# Shaping a nanobody against a hemerythrin-like protein

The target is a hemerythrin-like domain-containing protein from Pseudomonadota. Its site is a mostly helical surface where acidic side chains lie beside hydrophobic ones.

Target sequence: MTLLEWKDEYLLGMNELDFEHRDLFDCVNEIYEQCSHKADFETVAVCLGRLHARLAAHFALEENTMREMKNPHYAGHKAEHDRFLDEVTGIVADFKEDFTYEDVDNFAHLVQAWIVGHITTYDRQLVEHGH

Starting nanobody: QVQLVESGGGSVQAGGSLRLSCAASGKTDSLKSYGWFRQAPGKEREGVAALLLASRFAYYADSVKGRFTVSLDNAKNTVYLQMNSLKPEDTALYYCAATVKYTVRFLPPENYDYWGQGTQVTVSA

Modelled complex:
Amino acid sequence: MTLLEWKDEYLLGMNELDFEHRDLFDCVNEIYEQCSHKADFETVAVCLGRLHARLAAHFALEENTMREMKNPHYAGHKAEHDRFLDEVTGIVADFKEDFTYEDVDNFAHLVQAWIVGHITTYDRQLVEHGH
Amino acid sequence: QVQLVESGGGSVQAGGSLRLSCAASGKTDSLKSYGWFRQAPGKEREGVAALLLASRFAYYADSVKGRFTVSLDNAKNTVYLQMNSLKPEDTALYYCAATVKYTVRFLPPENYDYWGQGTQVTVSA
Repeated sequence: MTLLEWKDEYLLGMNELDFEHRDLFDCVNEIYEQCSHKADFETVAVCLGRLHARLAAHFALEENTMREMKNPHYAGHKAEHDRFLDEVTGIVADFKEDFTYEDVDNFAHLVQAWIVGHITTYDRQLVEHGH
Repeated sequence: QVQLVESGGGSVQAGGSLRLSCAASGKTDSLKSYGWFRQAPGKEREGVAALLLASRFAYYADSVKGRFTVSLDNAKNTVYLQMNSLKPEDTALYYCAATVKYTVRFLPPENYDYWGQGTQVTVSA
């Protein structure tokens, strides 16, 4: 179990997006903490739902920002968001039947890795074209 | 319908490396995950490595962590299993599998929608 450490290298220089990226890190870390404390299913489910909602809202902000800027990477960026959100939705829905803390921990690692990779590749494209 | 074709199996001495390939063809748009499984004589088929396609998240059986790496060439619809530091215990028939289900764990084999024919890996002492 390893808490996700925020690093300054993740900053894009866009205040609202950077705040939301940090907020997503906090959501993932809450899931790790609840798993380490063996929280009941209802508590873990609330954390998963919060993460899901925050991801969806964050994606909407990025997409709107790109649309307003007429960013040429909008379609590709949105496609990445849609695919990942679909994956997240499917995984979370599947936990209802045979939830284990190991499965939730694996999911948290999945989201952590995706967020870091997404910031360093796709979200960088947003900043580069915004200058 | 999806077809999976493995290649790259063979014989190698302990400590050696092999790279397995699994080429996917057909209507692959619905696939969500690839998995590598193996079956030694007299044993049940077990998960080795898996990859979720949207996130590119990979996970591994404890027995192969740090030695095996799964990857995907999306342009070729081909998933790879790089096997390093091979041990005699890794000797098995290795299968590529794919599913339309999202999972962060190895599902029972019957839950995978498509299977390859298997490729033999033999590691001598």

All structures and binding effects here are computed; none is measured. Numbering runs sequentially along each chain, without an antibody scheme.

Initially, the binder's CDR2 loop gathers L52, A54 and S55 around target E87 and lays F57 against target H109 and L110. In CDR3, Y102 hydrogen-bonds to target D86, V104 nestles among target I91, F95 and F107, and R105 pairs with target D98 and D103. Each variant is built on the parent, the best design so far.

## CDR2 along the target helices

The F57->P variant is predicted to bind far less tightly than the parent. No reliable pose emerges. Proline removes the ring covering target H109 and L110 and restricts the backbone, and either could be responsible.

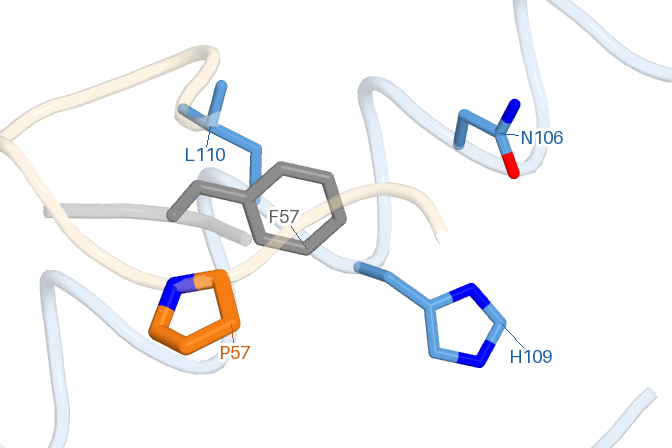
F57->P laid onto the earlier pose near target N106, H109 and L110, with the old side chain gray, the new one orange and target residues blue. Here and below, any dashes link polar atoms that lie close in one sampled model; the discussion ignores those that don't recur across predictions.

Under L53->T/A54->G/R56->G, interaction with the target is predicted to be favoured. Position 54 trades packing against target R83 and E87 for a backbone hydrogen bond to E87, while binder K32 loses its salt bridge to target D86. Position 53 still only grazes the target and 56 has no steady contact. Glycine may help the loop settle, though no swap is isolated. All three carry forward.

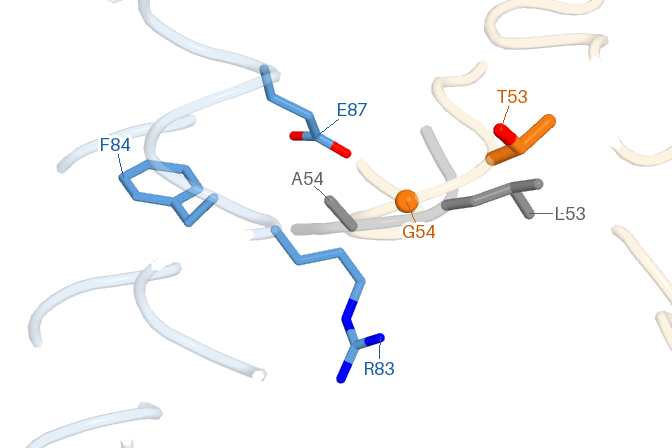
A54->G and L53->T beside target R83, F84 and E87.

Next is F57->Y/F106->Y/N111->K. Predicted verdict: a loss. Y57 hydrogen-bonds to the backbone of target N106, but binder V104 loses its own bond to that residue, and binder R105 exchanges target D98 for E102. Neither CDR3 swap makes steady contact, and this comparison alone cannot assign blame.

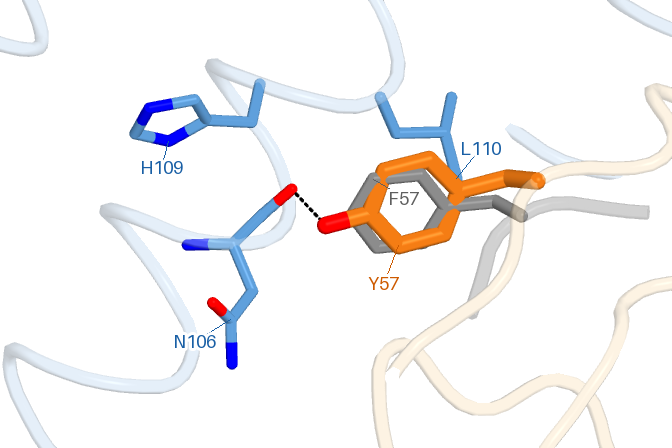
F57->Y beside target N106, H109 and L110.

## Around target D86 and E87

The complex with S55->H/F57->M/Y102->Q is modelled as far weaker than the parent's. It has no dependable pose. The swaps remove a serine bonded to target E87 and two packed aromatic rings, so their effects cannot be separated.

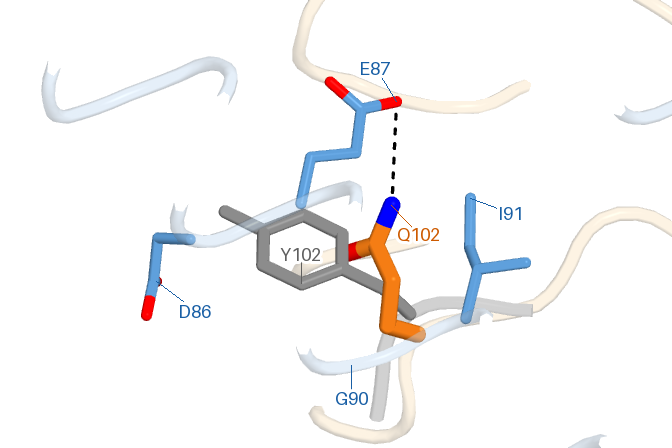
Y102->Q beside target D86, E87, G90 and I91.

Under Y102->D alone, binding is expected to be strongly disfavoured. The parent's ring rests against target D86 and E87, whereas the variant cannot be placed with confidence. Aspartate probably both forfeits that packing and repels the two acids.

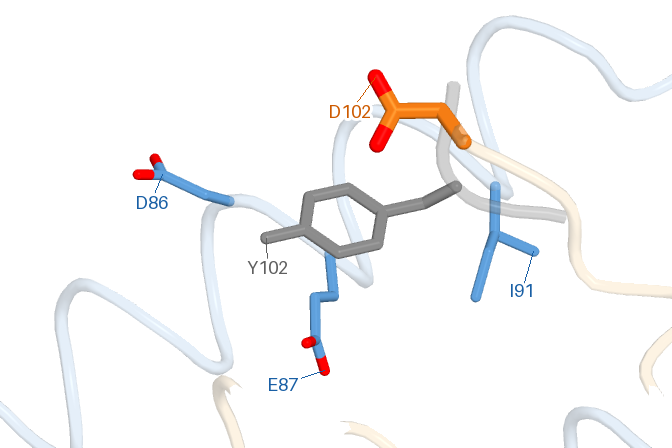
Y102->D beside target D86, E87 and I91.

For G54->V, the computed verdict is a gain. Valine keeps the backbone hydrogen bond to target E87 and adds packing against target R83 and E87, while binder S55 reaches target L110. Long charged side chains have hydrocarbon stems, which plausibly suit valine. This variant becomes the parent.

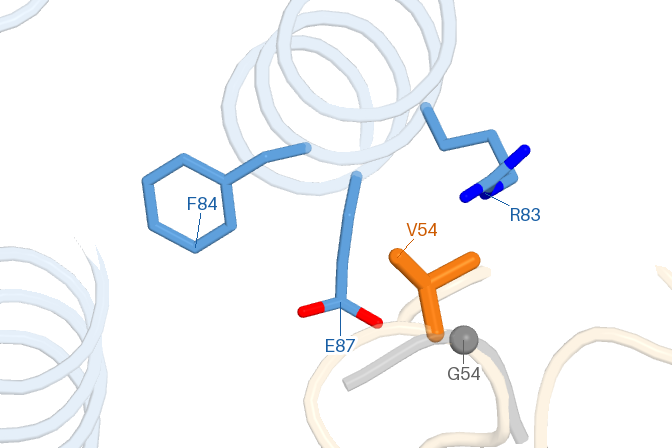
G54->V beside target R83, F84 and E87.

## CDR3 near target D94

The T103->I variant is predicted to bind less tightly than the parent. Threonine hydrogen-bonds to target D94; isoleucine, also branched but lacking a hydroxyl, makes no lasting contact. The pose shifts, moving binder F57 from target N106 and H109 to I91 and F95. The hydroxyl may therefore help position the binder.

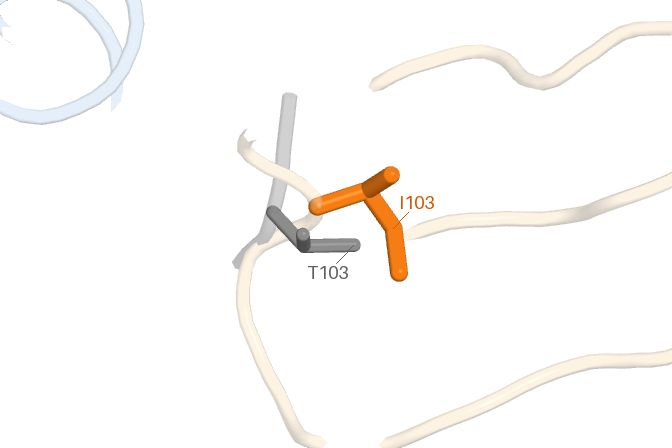
T103->I with the old binder laid onto the new pose and no target residue near enough to draw.

Under T53->K/T103->Y/R105->H, the modelled interaction is heavily disfavoured. Y103 merely brushes target D94, and H105 hydrogen-bonds to target D103 but lacks arginine's salt bridge to D94. K53 hardly reaches target E87 despite its opposite charge, and binder V54 loses its hold there. Both loops thus surrender polar contacts, a likely cause.

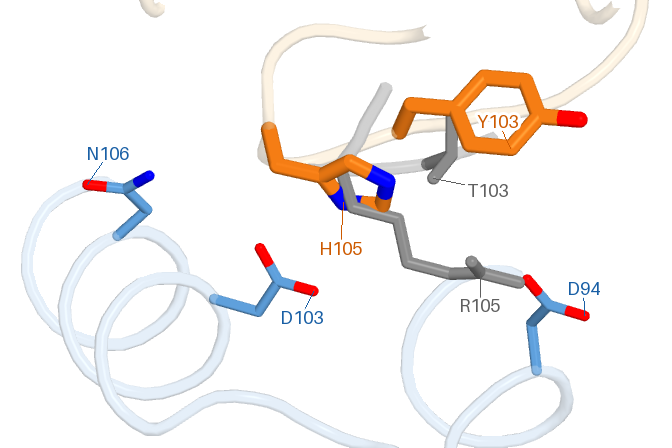
R105->H and T103->Y beside target D94, D103 and N106.

## From target E87 to L110

Next comes L52->S/F57->Y/T99->I. Predicted verdict: a large loss. S52 replaces leucine's packing against target E87 and I91 with a hydrogen bond to E87, Y57 bonds to target N106, and position 99 stays out of steady contact. Binder V54 loses its backbone bond. New polar contacts, including salt bridges from CDR3, apparently fail to compensate.

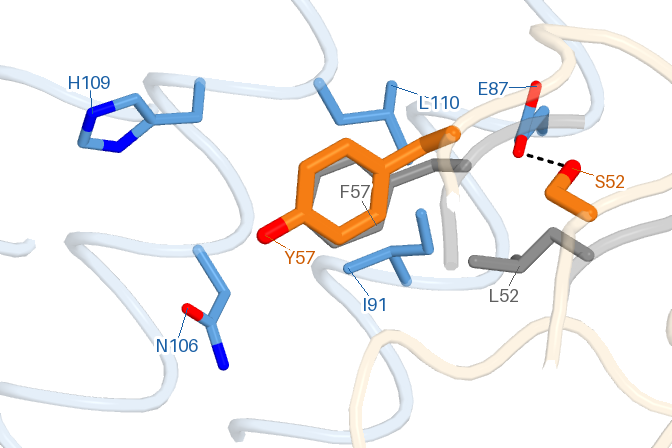
F57->Y and L52->S beside target E87, I91, N106, H109 and L110.

The complex with S55->V/F57->L/R105->H is expected to be much weaker than the parent's. No trustworthy pose is found. Valine lacks serine's hydroxyl for target E87, leucine offers target H109 and L110 no ring, and mostly neutral histidine is a poor salt-bridge partner for target D94. Any of these could contribute.

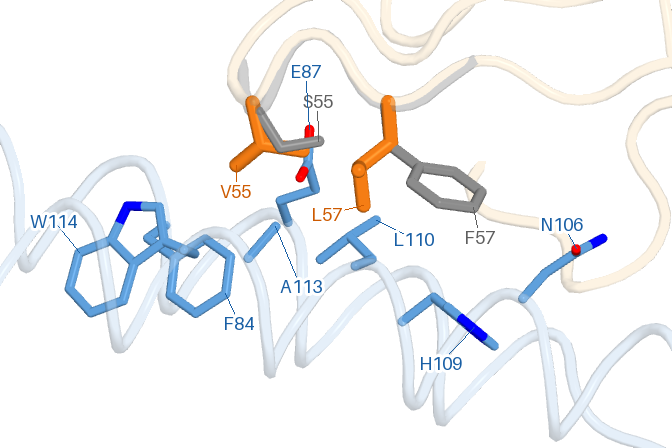
S55->V and F57->L laid onto the earlier pose near target F84, E87, H109 and L110.

Under V54->A/F57->Y/A58->T, binding is predicted to be strongly disfavoured. A54 retains valine's contacts, Y57 keeps target H109 and L110 but leaves N106, and position 58 still makes no steady contact. Binder S55 parts from target L110, and binder Y102 loses a hydrogen bond to target D86. These modest changes do not readily explain so large a drop.

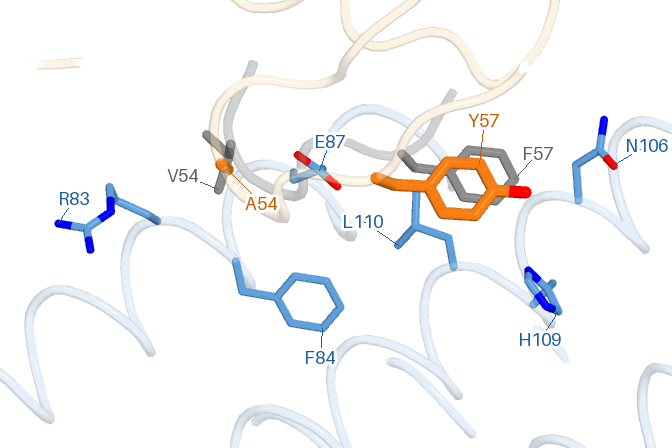
V54->A and F57->Y beside target R83, E87, N106, H109 and L110.

For V54->G/F57->Y/F106->Y, the computed verdict is a gain. G54 gives up valine's packing but keeps the backbone bond to target E87. Y57 now lies against target L110 and A113, and binder Y106 takes over the contact with target N106. This becomes the parent.

It differs from the earlier F57->Y/F106->Y/N111->K variant only in retaining binder N111. That implicates the lysine in the earlier loss, although no direct contact explains why.

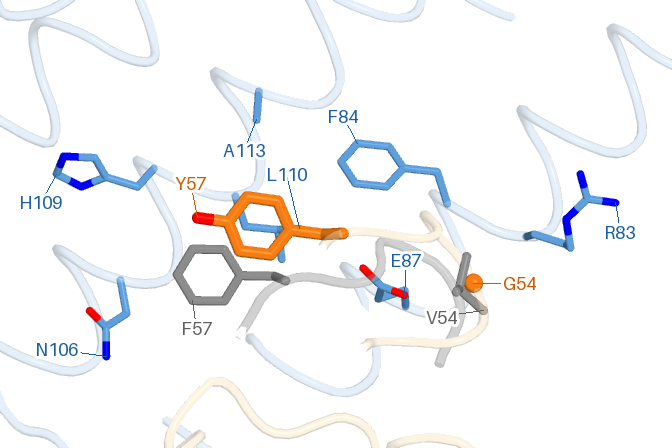
F57->Y and V54->G beside target R83, E87, N106, L110 and A113.

## Both loops around target E87

The S55->V variant is predicted to bind far less tightly than the parent. Serine touches target F84 and holds target E87 through both backbone and side-chain hydrogen bonds. With valine the pose shifts, position 55 lands on target Q112, A113 and V116, and binder L52 and G54 also release target E87. The small hydroxyl side chain appears to anchor CDR2.

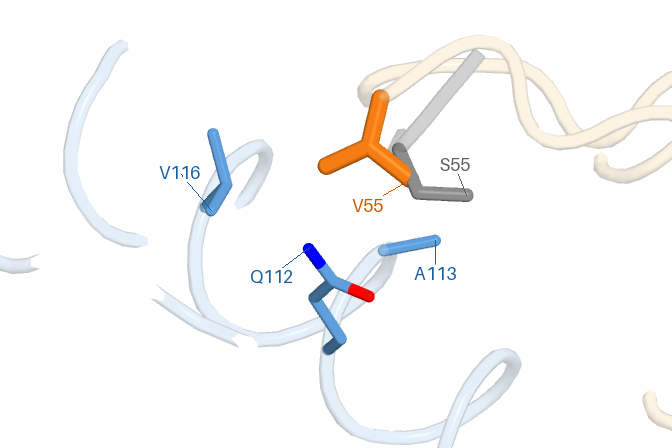
S55->V near target Q112, A113 and V116, with the old binder laid onto the new pose.

Under G54->A/P109->L/N111->L, the computed interaction is sharply disfavoured. A54 adds packing against target R83 and E87, and neither leucine makes steady contact. However, binder Y102 leaves target I91, binder V104 leaves target F95, and binder R105 loses its bond to the backbone of target D98. The leucines may reshape CDR3, though alanine cannot be cleared.

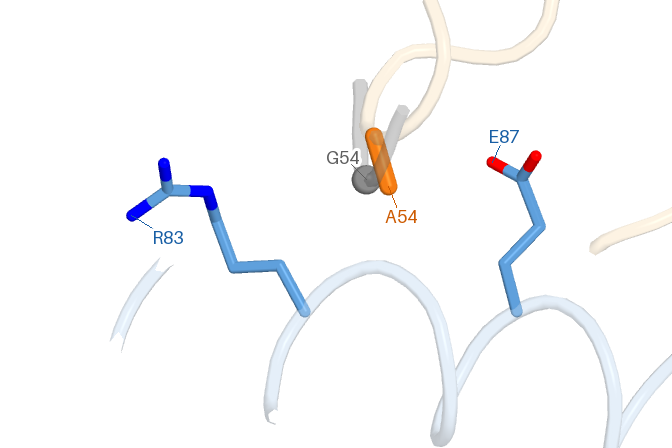
G54->A beside target R83 and E87.

Consider L52->E/T53->E/Y102->W. Predicted verdict: a large loss. No convincing pose forms. Two glutamates near target E87 probably repel it, and tryptophan may fit poorly where tyrosine lies against target D86, E87 and I91.

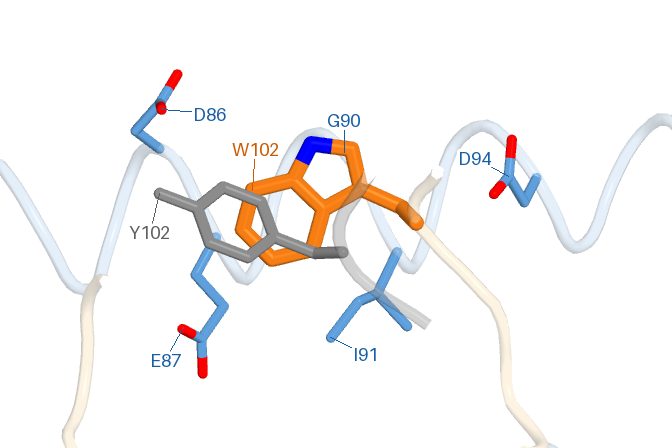
Y102->W laid onto the earlier pose near target D86, E87, G90, I91 and D94.

## The whole interface

The best design is the V54->G/F57->Y/F106->Y variant. Relative to the start it carries L53->T/A54->G/R56->G/F57->Y/F106->Y and is predicted to bind far better.

Final sequence: QVQLVESGGGSVQAGGSLRLSCAASGKTDSLKSYGWFRQAPGKEREGVAALLTGSGYAYYADSVKGRFTVSLDNAKNTVYLQMNSLKPEDTALYYCAATVKYTVRYLPPENYDYWGQGTQVTVSA

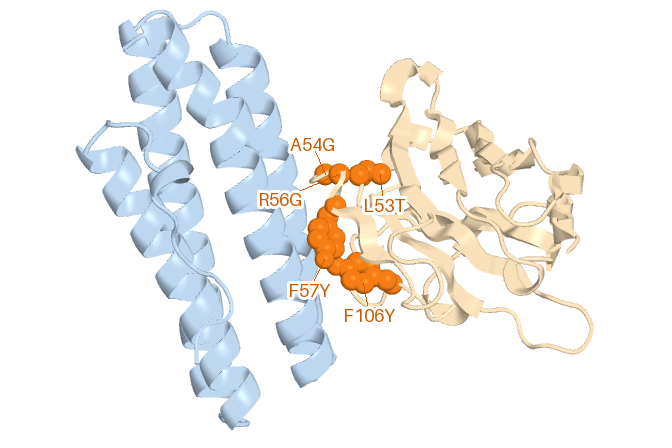
The final complex, with the target pale blue, the binder pale orange and side chains that differ from the start as orange spheres.

The predictions favour a CDR2 that surrounds target E87 with leucine at 52, a backbone hydrogen bond from 54 and serine at 55. Glycine and valine at 54 each appear in improved designs. Position 57 suits an aromatic ring against target L110, with tyrosine's value depending on the accompanying swaps.

In CDR3, they favour tyrosine at 102, threonine at 103 and arginine at 105 near the target's acids, with tyrosine at 106 against target N106. Binder V104 fills the hydrophobic patch, though no variant tests it.

They argue against acidic side chains facing target D86 and E87, proline at binder 57, and hydrophobic replacements for the hydroxyls at binder 55 and 103. They also favour keeping binder N111, even though it has no steady contact with the target.